# Substitutions in a minibinder against an RmlC-like cupin

The target was an RmlC-like cupin from saccharomyceta.

Target sequence: MTTTATTTDSTKMAVAQSSSMPRVQQPLGKPSPYIIPAYEGETITIPGTKSTVRILASAKETEGLMSVFGMDGAVADAPGFHYHNLAHDVFMCTKGHMKVWAGDRCKILGPGDFCYVPPTVVHQPQLLDDGINETVGLVTPGQWVDFFRFVSEKYDGVVADEFDTRDPRDTFGPKFREIKENYDVVFQREFQGAEVSEWSKEDSVLPDEAGKEYYLKANTGPCHLLEGVLSRPFITTKQSKAATGNFAITSIESSNRLNNTVLSKPFVFEKTHQVYHVLDGAIKITVDGSVNLVRAGETAFIPAGTEAAIEFVDRYVRFWAYSSGDGLESLIADAGGKFEGTMVPDQSRDLDTEALKKAAEKYNVKISS

Starting binder sequence: SILALIIARFFGRLAYLNRMFFYKYDYFMDRLEEARDEGDEEEYERVKERLERLIENYFEQLGKIFEHFFEKLRDYFR

Predicted structure:
């Protein structure tokens, strides 16, 4: 029957795209689960800047609450000192180094280092390493990533166009009035950046001060453990809400040799969109009965209200979780409690089911019983 | 001198491109091997297409590096 192929193809294509976490080359444009393979995403470049931006989740997927994007490229000219009236920025390297001025300080960030910049704080990033810099950051509100879209063109290469000889001023010049009027970027041409400073004790804690920009050195700050699942927050809603934001970012680490009875069973974050970027090993994410492998370099999006489960596949697994509110870091902190170690433990902590129940209710998480 | 700078930049940019290319090339080759070992033909073909695009991208950038170099030489000797 020759019509079987046409009907089967149409039905199979629709089911595959709508029934699981499809592997896609760019965000789906709606709050639906997906996986983006390494070095993919909505890929754009600002003419002449010799770097690429890869949008992994945008306002369309997160209902305006955040955008998550990667950047890669070589040493580039810094964009100029600026601040945002409403937008929150974070700077996080996965590879190479990035110099980040924030307020009256400046540090060089390597892999796993963090910088938070709330609204009104003058800042500037600069990629430093020749040929190998990779970042994955967040901006909120999510619409701010439209500035990147507005000043960029589509790019389909895997390697940044280092020999784009165009002058970025020719792109910005004709658009300057619209940038000033419609996009949340306020340049500060007279600002003088601080000299690079050494990491200190203040850069190993999340601050108590409201609306404060800060740096966090890799593998420092608070650490929490739920069974065998370790969470090391870079920022919680406590810091972001103090500056009128509502987002969190944490490092999640675990092992296939440790207990994970909570997250391995279906759970739902009713109000929080989540982006998971895998750095080491792999995780399995189950959505609608479909098991999906997410490997190092890949990114998963789980919109609010999606029933999901997570299994850790390898002896060591690490991913960063970006949440449009209270996410895994909040659940793990309250359900599992503080952990004094710096590494994934040899043995899991016993599950406190009453603490879990209380934490789940507090953060609007449905868990399996 | 100006000529020495032109030559140094040419070789510097070749080194940049090669480092970026091989870093990503090694990633995709590892991924390709993993997909083969898992028997995942769909993933294997997807990774292969990205690797082919990376190789095309490399030669595109290499061409731009040479074009820029000869343009600078031509201007210098004008």
């Amino acid at each position: 029957m020759t019509t079987t192929a046409t009907t089967t193809d149409s039905t199979k294509m629709a089911v595959a795209q709508s029934s699981s976490m499809p592997r896609v080359q760019q965000p789906l444009g709606k709050p639906s689960p997906y996986i983006i393979p390494a070095y993919e995403g909505e890929t754009i470049t600002i003419p002449g800047t010799k770097s690429t931006v890869r949008i992994l989740a945008s306002a369309k997927e997160t209902e305006g609450l955040m955008s998550v994007f990667g950047m890669d490229g070589a040493v580039a000219d810094a964009p100029g000192f600026h601040y945002h009236n409403l937008a929150h920025d974070v700077f996080m390297c996965t590879k190479g180094h990035m110099k980040v001025w924030a307020g009256d300080r400046c540090k060089i960030l390597g892999p796993g280092d963090f910088c938070y910049v709330p609204p009104t704080v003058v800042h500037q990033p600069q990629l430093l390493d020749d040929g190998i810099n990779e970042t994955v950051g967040l901006v909120t509100p999510g619409q701010w990533v439209d500035f990147f879209r507005f000043v960029s063109e589509k790019y389909d290469g895997v390697v940044a166009d280092e020999f784009d000889t165009r002058d970025p001023r020719d792109t910005f010049g004709p658009k300057f009035r619209e940038i000033k009027e419609n996009y949340d970027v306020v340049f500060q041409r007279e600002f003088q950046g601080a000299e690079v400073s050494e990491w200190s004790k203040e850069d190993s804690v999340l601050p108590d001060e409201a609306g404060k920009e800060y740096y966090l050195k890799a593998n420092t700050g608070p650490c929490h453990l739920l069974e065998g699942v370790l969470s090391r927050p870079f920022i919680t809603t406590k810091q972001s809400k103090a500056a009128t934001g509502n987002f969190a970012i944490t490092s999640i680490e675990s092992s296939n040799r440790l207990n994970n009875t909570v997250l391995s069973k279906p759970f739902v974050f009713e109000k929080t969109h989540q982006v998971y970027h895998v750095l080491d090993g792999a995780i399995k994410i189950t959505v609608d009965g479909s098991v999906n492998l997410v490997r190092a370099g890949e990114t998963a999006f789980i919109p609010a209200g999606t029933e999901a489960a997570i299994e850790f596949v390898d002896r060591y697994v690490r991913f960063w979780a970006y949440s449009s509110g209270d996410g895994l870091e909040s659940l793990i902190a309250d359900a599992g409690g503080k952990f004094e170690g710096t590494m994934v433990p040899d043995q899991s902590r016993d599950l406190d089911t009453e603490a879990l129940k209380k934490a789940a209710e507090k953060y609007n998480v449905k868990i399996s019983s | 001198s100006i000529l020495a700078l032109i030559i140094a930049r040419f070789f510097g940019r070749l080194a940049y491109l090669n480092r970026m290319f091989f870093y990503k090339y090694d990633y995709f080759m590892d991924r390709l091997e993993e997909a083969r070992d898992e028997g995942d033909e769909e993933e294997y073909e997807r990774v292969k297409e990205r690797l082919e695009r990376l190789i095309e991208n490399y030669f595109e950038q290499l061409g731009k590096i040479f074009e820029h170099f000869f343009e600078k030489l031509r201007d210098y000797f004008r």

All structures and binding changes described here were predicted by computation, not measured.

## R13->S and R50->A

Binder R13 lay against target F163, while binder R50 formed a salt bridge with target E40 and a hydrogen bond to the backbone of target Y39. Following R13->S and R50->A, the binder was predicted to bind less tightly than the starting design.

The variant could not be placed reliably on the target and was dropped. Losing R50's polar contacts was a plausible cause, although the two substitutions could not be judged separately.

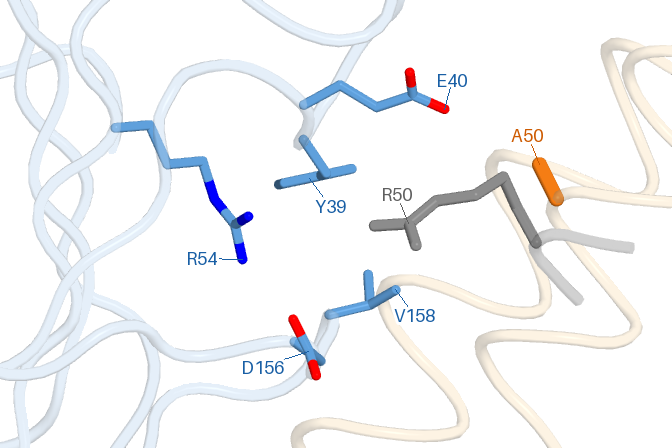
Binder R50->A, with the old side chain in gray, the new one in orange, and target Y39, E40, R54, D156 and V158 in blue. Only one of the repeated predictions is pictured each time, with dashes for its possible hydrogen bonds; the description keeps to bonds found in a majority of the models.

## Q61->R

Binder Q61, in the second helix, touched and hydrogen-bonded to target D161. Introducing Q61->R left the predicted affinity about the same.

The arginine formed a salt bridge with D161 and hydrogen bonds to target Y155 and the backbone of target V159 and A160. The cost of desolvating and ordering a long, charged side chain may have offset these gains. Q61 stayed.

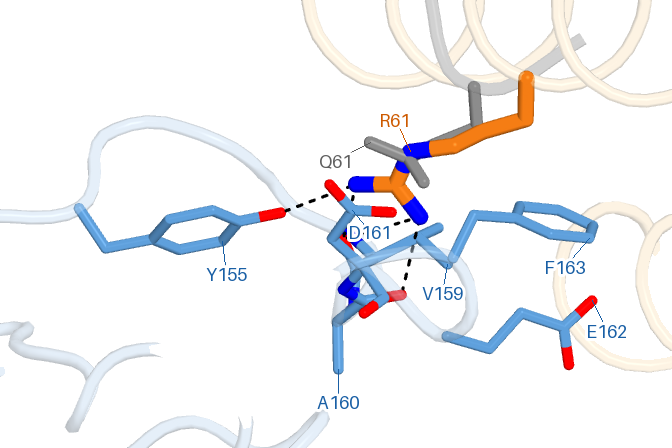
Binder Q61->R with target Y155, V159, A160 and D161.

## R13->I

Binder R13, in the first helix, rested against the ring of target F163. Relative to the best design so far, R13->I made a roughly equivalent binder in the model.

Isoleucine also met F163, suggesting that this contact did not require a positive charge. The substitution was not kept.

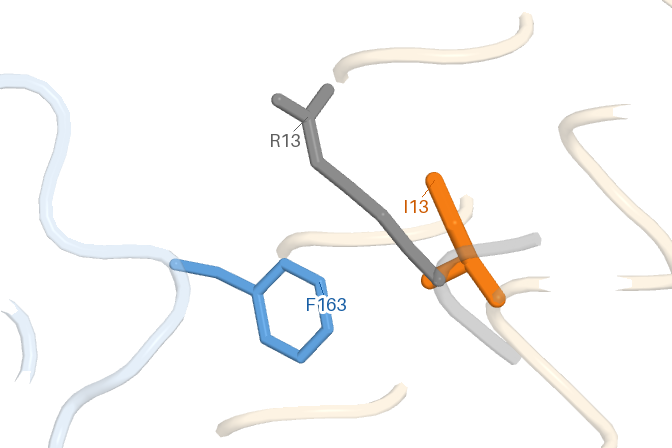
Binder R13->I with target F163.

## E43->R and N57->F

Binder E43 formed a salt bridge with target R23, close to target E298. Binder N57 lay against target G157 and V159 and hydrogen-bonded to the target backbone at V158 and V159. Following E43->R and N57->F, the binder was expected to hold the target less tightly.

No dependable bound structure emerged, and both substitutions were discarded. Either could have been responsible: arginine might repel R23, and a phenylalanine side chain cannot replace an amide's hydrogen bonds.

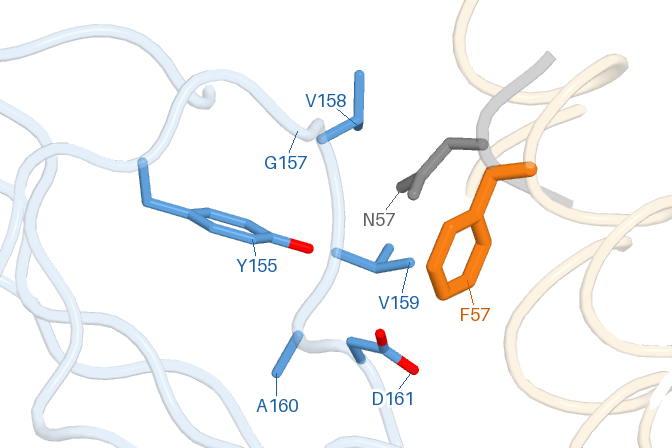
Binder N57->F with target Y155, G157, V158 and V159.

## R50->P

Binder R50 reached from the second helix to target E40 and the backbone of target Y39. Introducing R50->P decreased the predicted affinity.

The model found no convincing placement for this variant, and R50 stayed. Proline can distort a helix, but like the earlier alanine it also lacks arginine's charge and hydrogen-bond donors, which may explain both results.

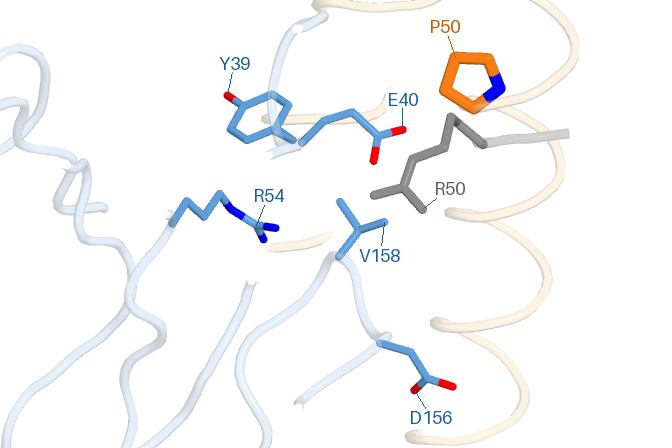
Binder R50->P with target Y39, E40 and R54.

## H68->N

Binder H68, late in the second helix, leaned on target F163. Relative to the best design so far, H68->N made a better predicted binder.

Asparagine still touched F163, and the visible changes lay elsewhere. Binder Y16 gained a hydrogen bond to the backbone of target V75, binder R19 met target G131, and binder R53 met target V158, while binder Q61 lost its hydrogen bond to target D161. The smaller side chain may have let the helices settle differently. H68->N was carried forward.

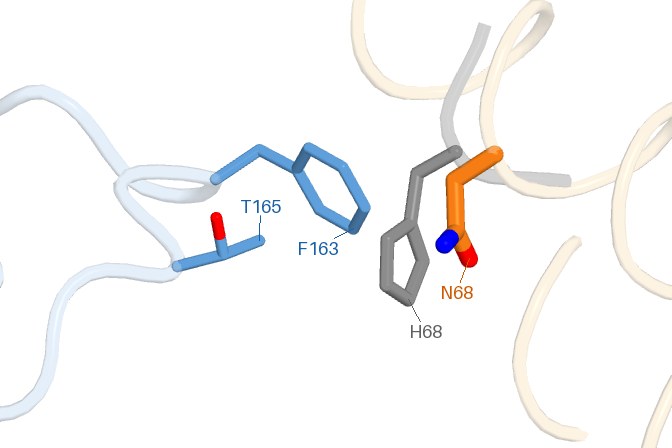
Binder H68->N with target F163 and T165.

## R13->S

In the updated design, binder R13 touched target F163 and formed a salt bridge with target E162. Following R13->S, the binder was predicted to bind more tightly.

Serine kept the F163 contact but gave up the salt bridge. Binder Y16 now hydrogen-bonded to E162 instead of target V75, and binder Q61 regained its hydrogen bond to target D161. A small polar residue may have allowed adjustments that bulkier arginine and isoleucine did not, though isoleucine had been tried before H68->N. The result also pointed to R50->A as the likelier liability in the first variant. R13->S was retained.

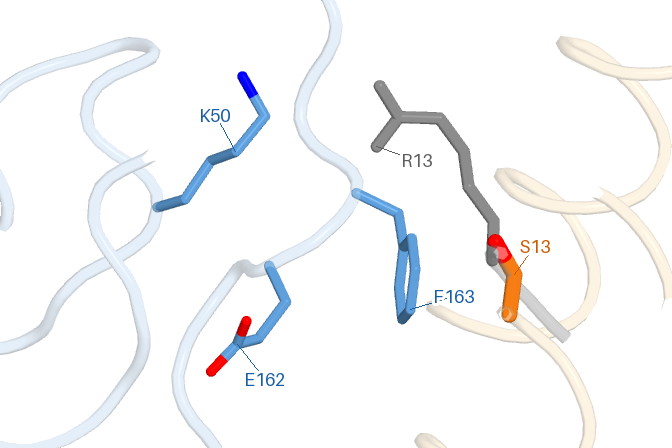
Binder R13->S with target K50, E162 and F163.

## K24->R and R31->Y

Binder K24 lay against target Y39 and V158, formed a salt bridge with target D72 and hydrogen-bonded to the V158 backbone. Binder R31 touched target R295 and sat near target R23, both positively charged like itself. Introducing K24->R and R31->Y lowered the computed affinity.

R24 kept the backbone bond but switched its salt bridge to target E134 and lost its packing against V158. Y31 hydrogen-bonded to R23 and touched target P37. Elsewhere, binder Y16 lost hold of target E162. A poorer fit around position 24 may have outweighed any relief of repulsion, but neither substitution was isolated. Neither was kept.

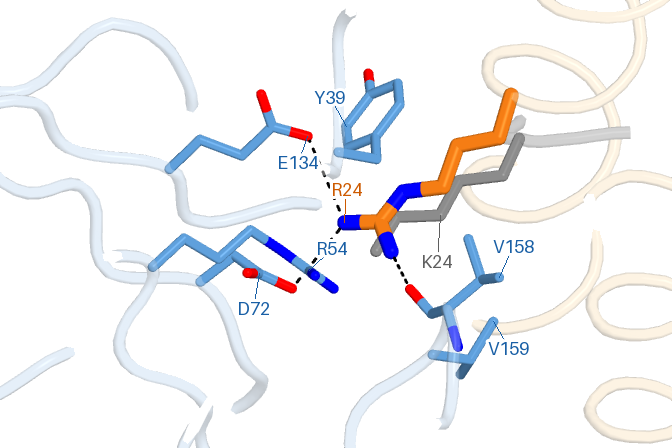
Binder K24->R with target Y39, D72, E134 and V158.

## N57->A

Binder N57 hydrogen-bonded to target Y155 and the backbone of target V158 and V159, while resting on target G157 and V159. Relative to the best design so far, N57->A made a far poorer binder in the prediction.

Alanine only grazed V159, and nearby binder R53 lost its hydrogen bond to the backbone of target D156. The amide had probably anchored this target loop in a way a methyl group could not. N57 stayed.

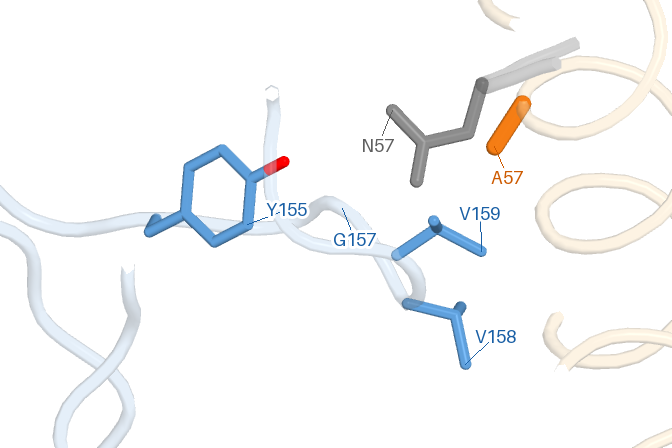
Binder N57->A with target Y155, G157, V158 and V159.

## E38->D and I65->V

Binder E38 formed a salt bridge with target R295, and binder I65 sat against target F163. Following E38->D and I65->V, the modelled binding became weaker.

Each side chain was one carbon smaller. Aspartate made no lasting target contact, probably for lack of reach, while valine still touched F163 but may have covered it less well. Either change could have contributed, and both were dropped.

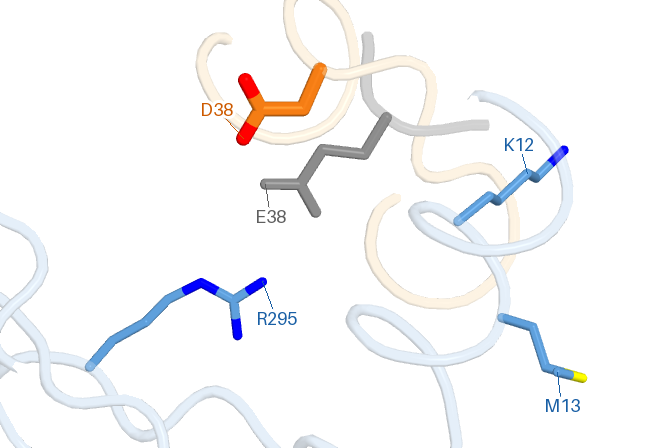
Binder E38->D with target K12, M13 and R295.

## R9->K

Binder R9, early in the first helix, had no persistent contact with the target. Introducing R9->K left the computed affinity essentially unchanged.

Lysine found no stable partner either, so exchanging one positive residue for another here presumably mattered little. R9 stayed.

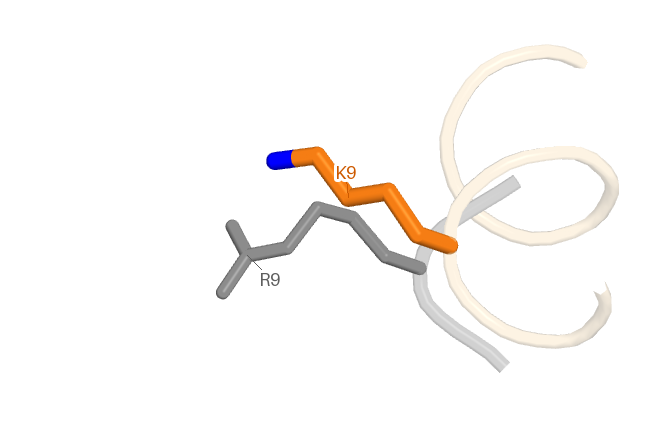
Binder R9->K, with no target residue near enough to be drawn.

## K24->N

Binder K24 linked target D72 to the backbone of target V158 while lying against target Y39. Relative to the best design so far, K24->N made a much poorer predicted binder.

The bound arrangement became uncertain, and the variant was discarded. Asparagine is neutral and was probably too short to span those partners. Together with the arginine variant, this suggested that the site suited lysine's shape as well as its charge.

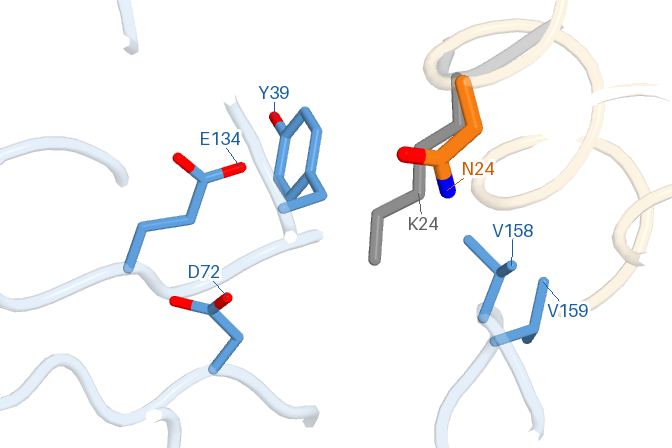
Binder K24->N with target Y39, D72, E134 and V158.

## R19->Q and F28->Y

Binder R19 only brushed target D130, G131 and I132, while binder F28 rested on target Y39 and V158. Following R19->Q and F28->Y, the binder was predicted to bind far more tightly.

Q19 settled against I132, and Y28 touched target E40 and hydrogen-bonded to it. The binder also shifted on the target. Its S13 traded contact with target F163 for a hydrogen bond to target E162, and its Y16 left E162 to pack against target I132 and V159. The added hydroxyl and closer packing around I132 may both have helped, but neither substitution could be credited alone. Both were carried forward.

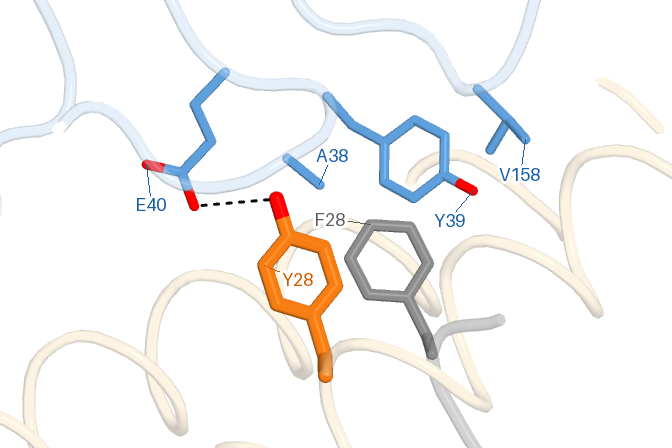
Binder F28->Y with target A38, Y39, E40 and V158.

## Y28->F and N57->Q

Binder Y28 hydrogen-bonded to target E40. After the shift, binder N57 touched target G157 and hydrogen-bonded to both the side chain and backbone of target D156. Introducing Y28->F and N57->Q sharply decreased the predicted affinity.

The binder moved again. F28 returned to target Y39 and V158, and Q57 hydrogen-bonded to target Y155 and the backbone of target V158 and V159. Binder S13 lost its bond to target E162, and binder Y16 left target I132. This resembled the earlier arrangement, suggesting that the hydroxyl at 28, the shorter amide at 57, or both had supported the more favorable one. Neither substitution was kept.

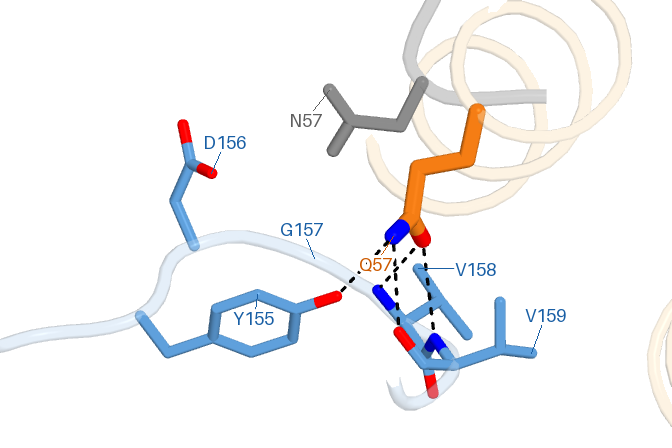
Binder N57->Q with target Y155, D156, G157, V158 and V159.

## The resulting design: R13->S, R19->Q, F28->Y and H68->N

The best design overall carried these four substitutions and was predicted to bind far more tightly than the starting design.

Final binder sequence: SILALIIARFFGSLAYLNQMFFYKYDYYMDRLEEARDEGDEEEYERVKERLERLIENYFEQLGKIFENFFEKLRDYFR

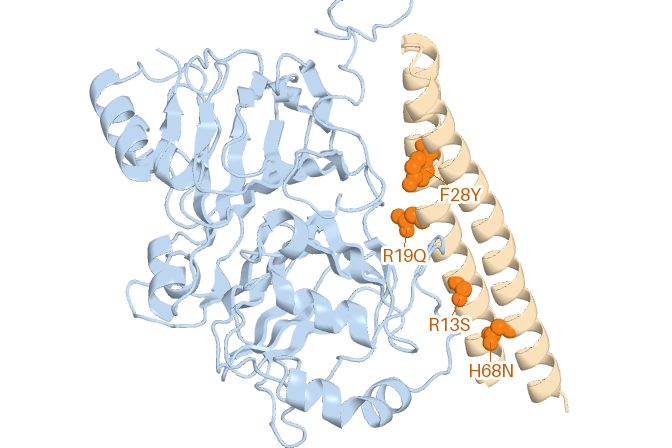
The final complex, with the target in pale blue, the binder in pale orange and the side chains that differ from the start as orange spheres.

## What the predictions favored for this target

The predictions favored two helices gripping the target loop from Y155 to F163. Nonpolar binder L17, M20 and L54 covered target V158, and binder I65 met target F163. Binder K24, N57 and Q61 hydrogen-bonded to the loop's backbone, while binder R53 and K64 paired with acidic target D156 and D161. Single substitutions gave the strongest support to lysine at 24 and asparagine at 57, whereas several other contact positions were never varied.

Along the target loop from P37 to E40, the favored binder offered tyrosines at 27 and 28 for packing and hydrogen bonds, and arginines at 46 and 50 to complement E40. Binder Y16, Q19 and Y23 gathered around target I132, although the benefit of Q19 and Y28 was seen only as a pair. Near target E162 and F163, smaller polar residues were preferred: serine at binder position 13 and asparagine at 68.

The predictions disfavored shortening binder K24, removing the amide of N57 and placing proline at 50. Even conservative exchanges, such as E38->D with I65->V, could be costly. Extra contacts alone, as with Q61->R, did not ensure tighter predicted binding.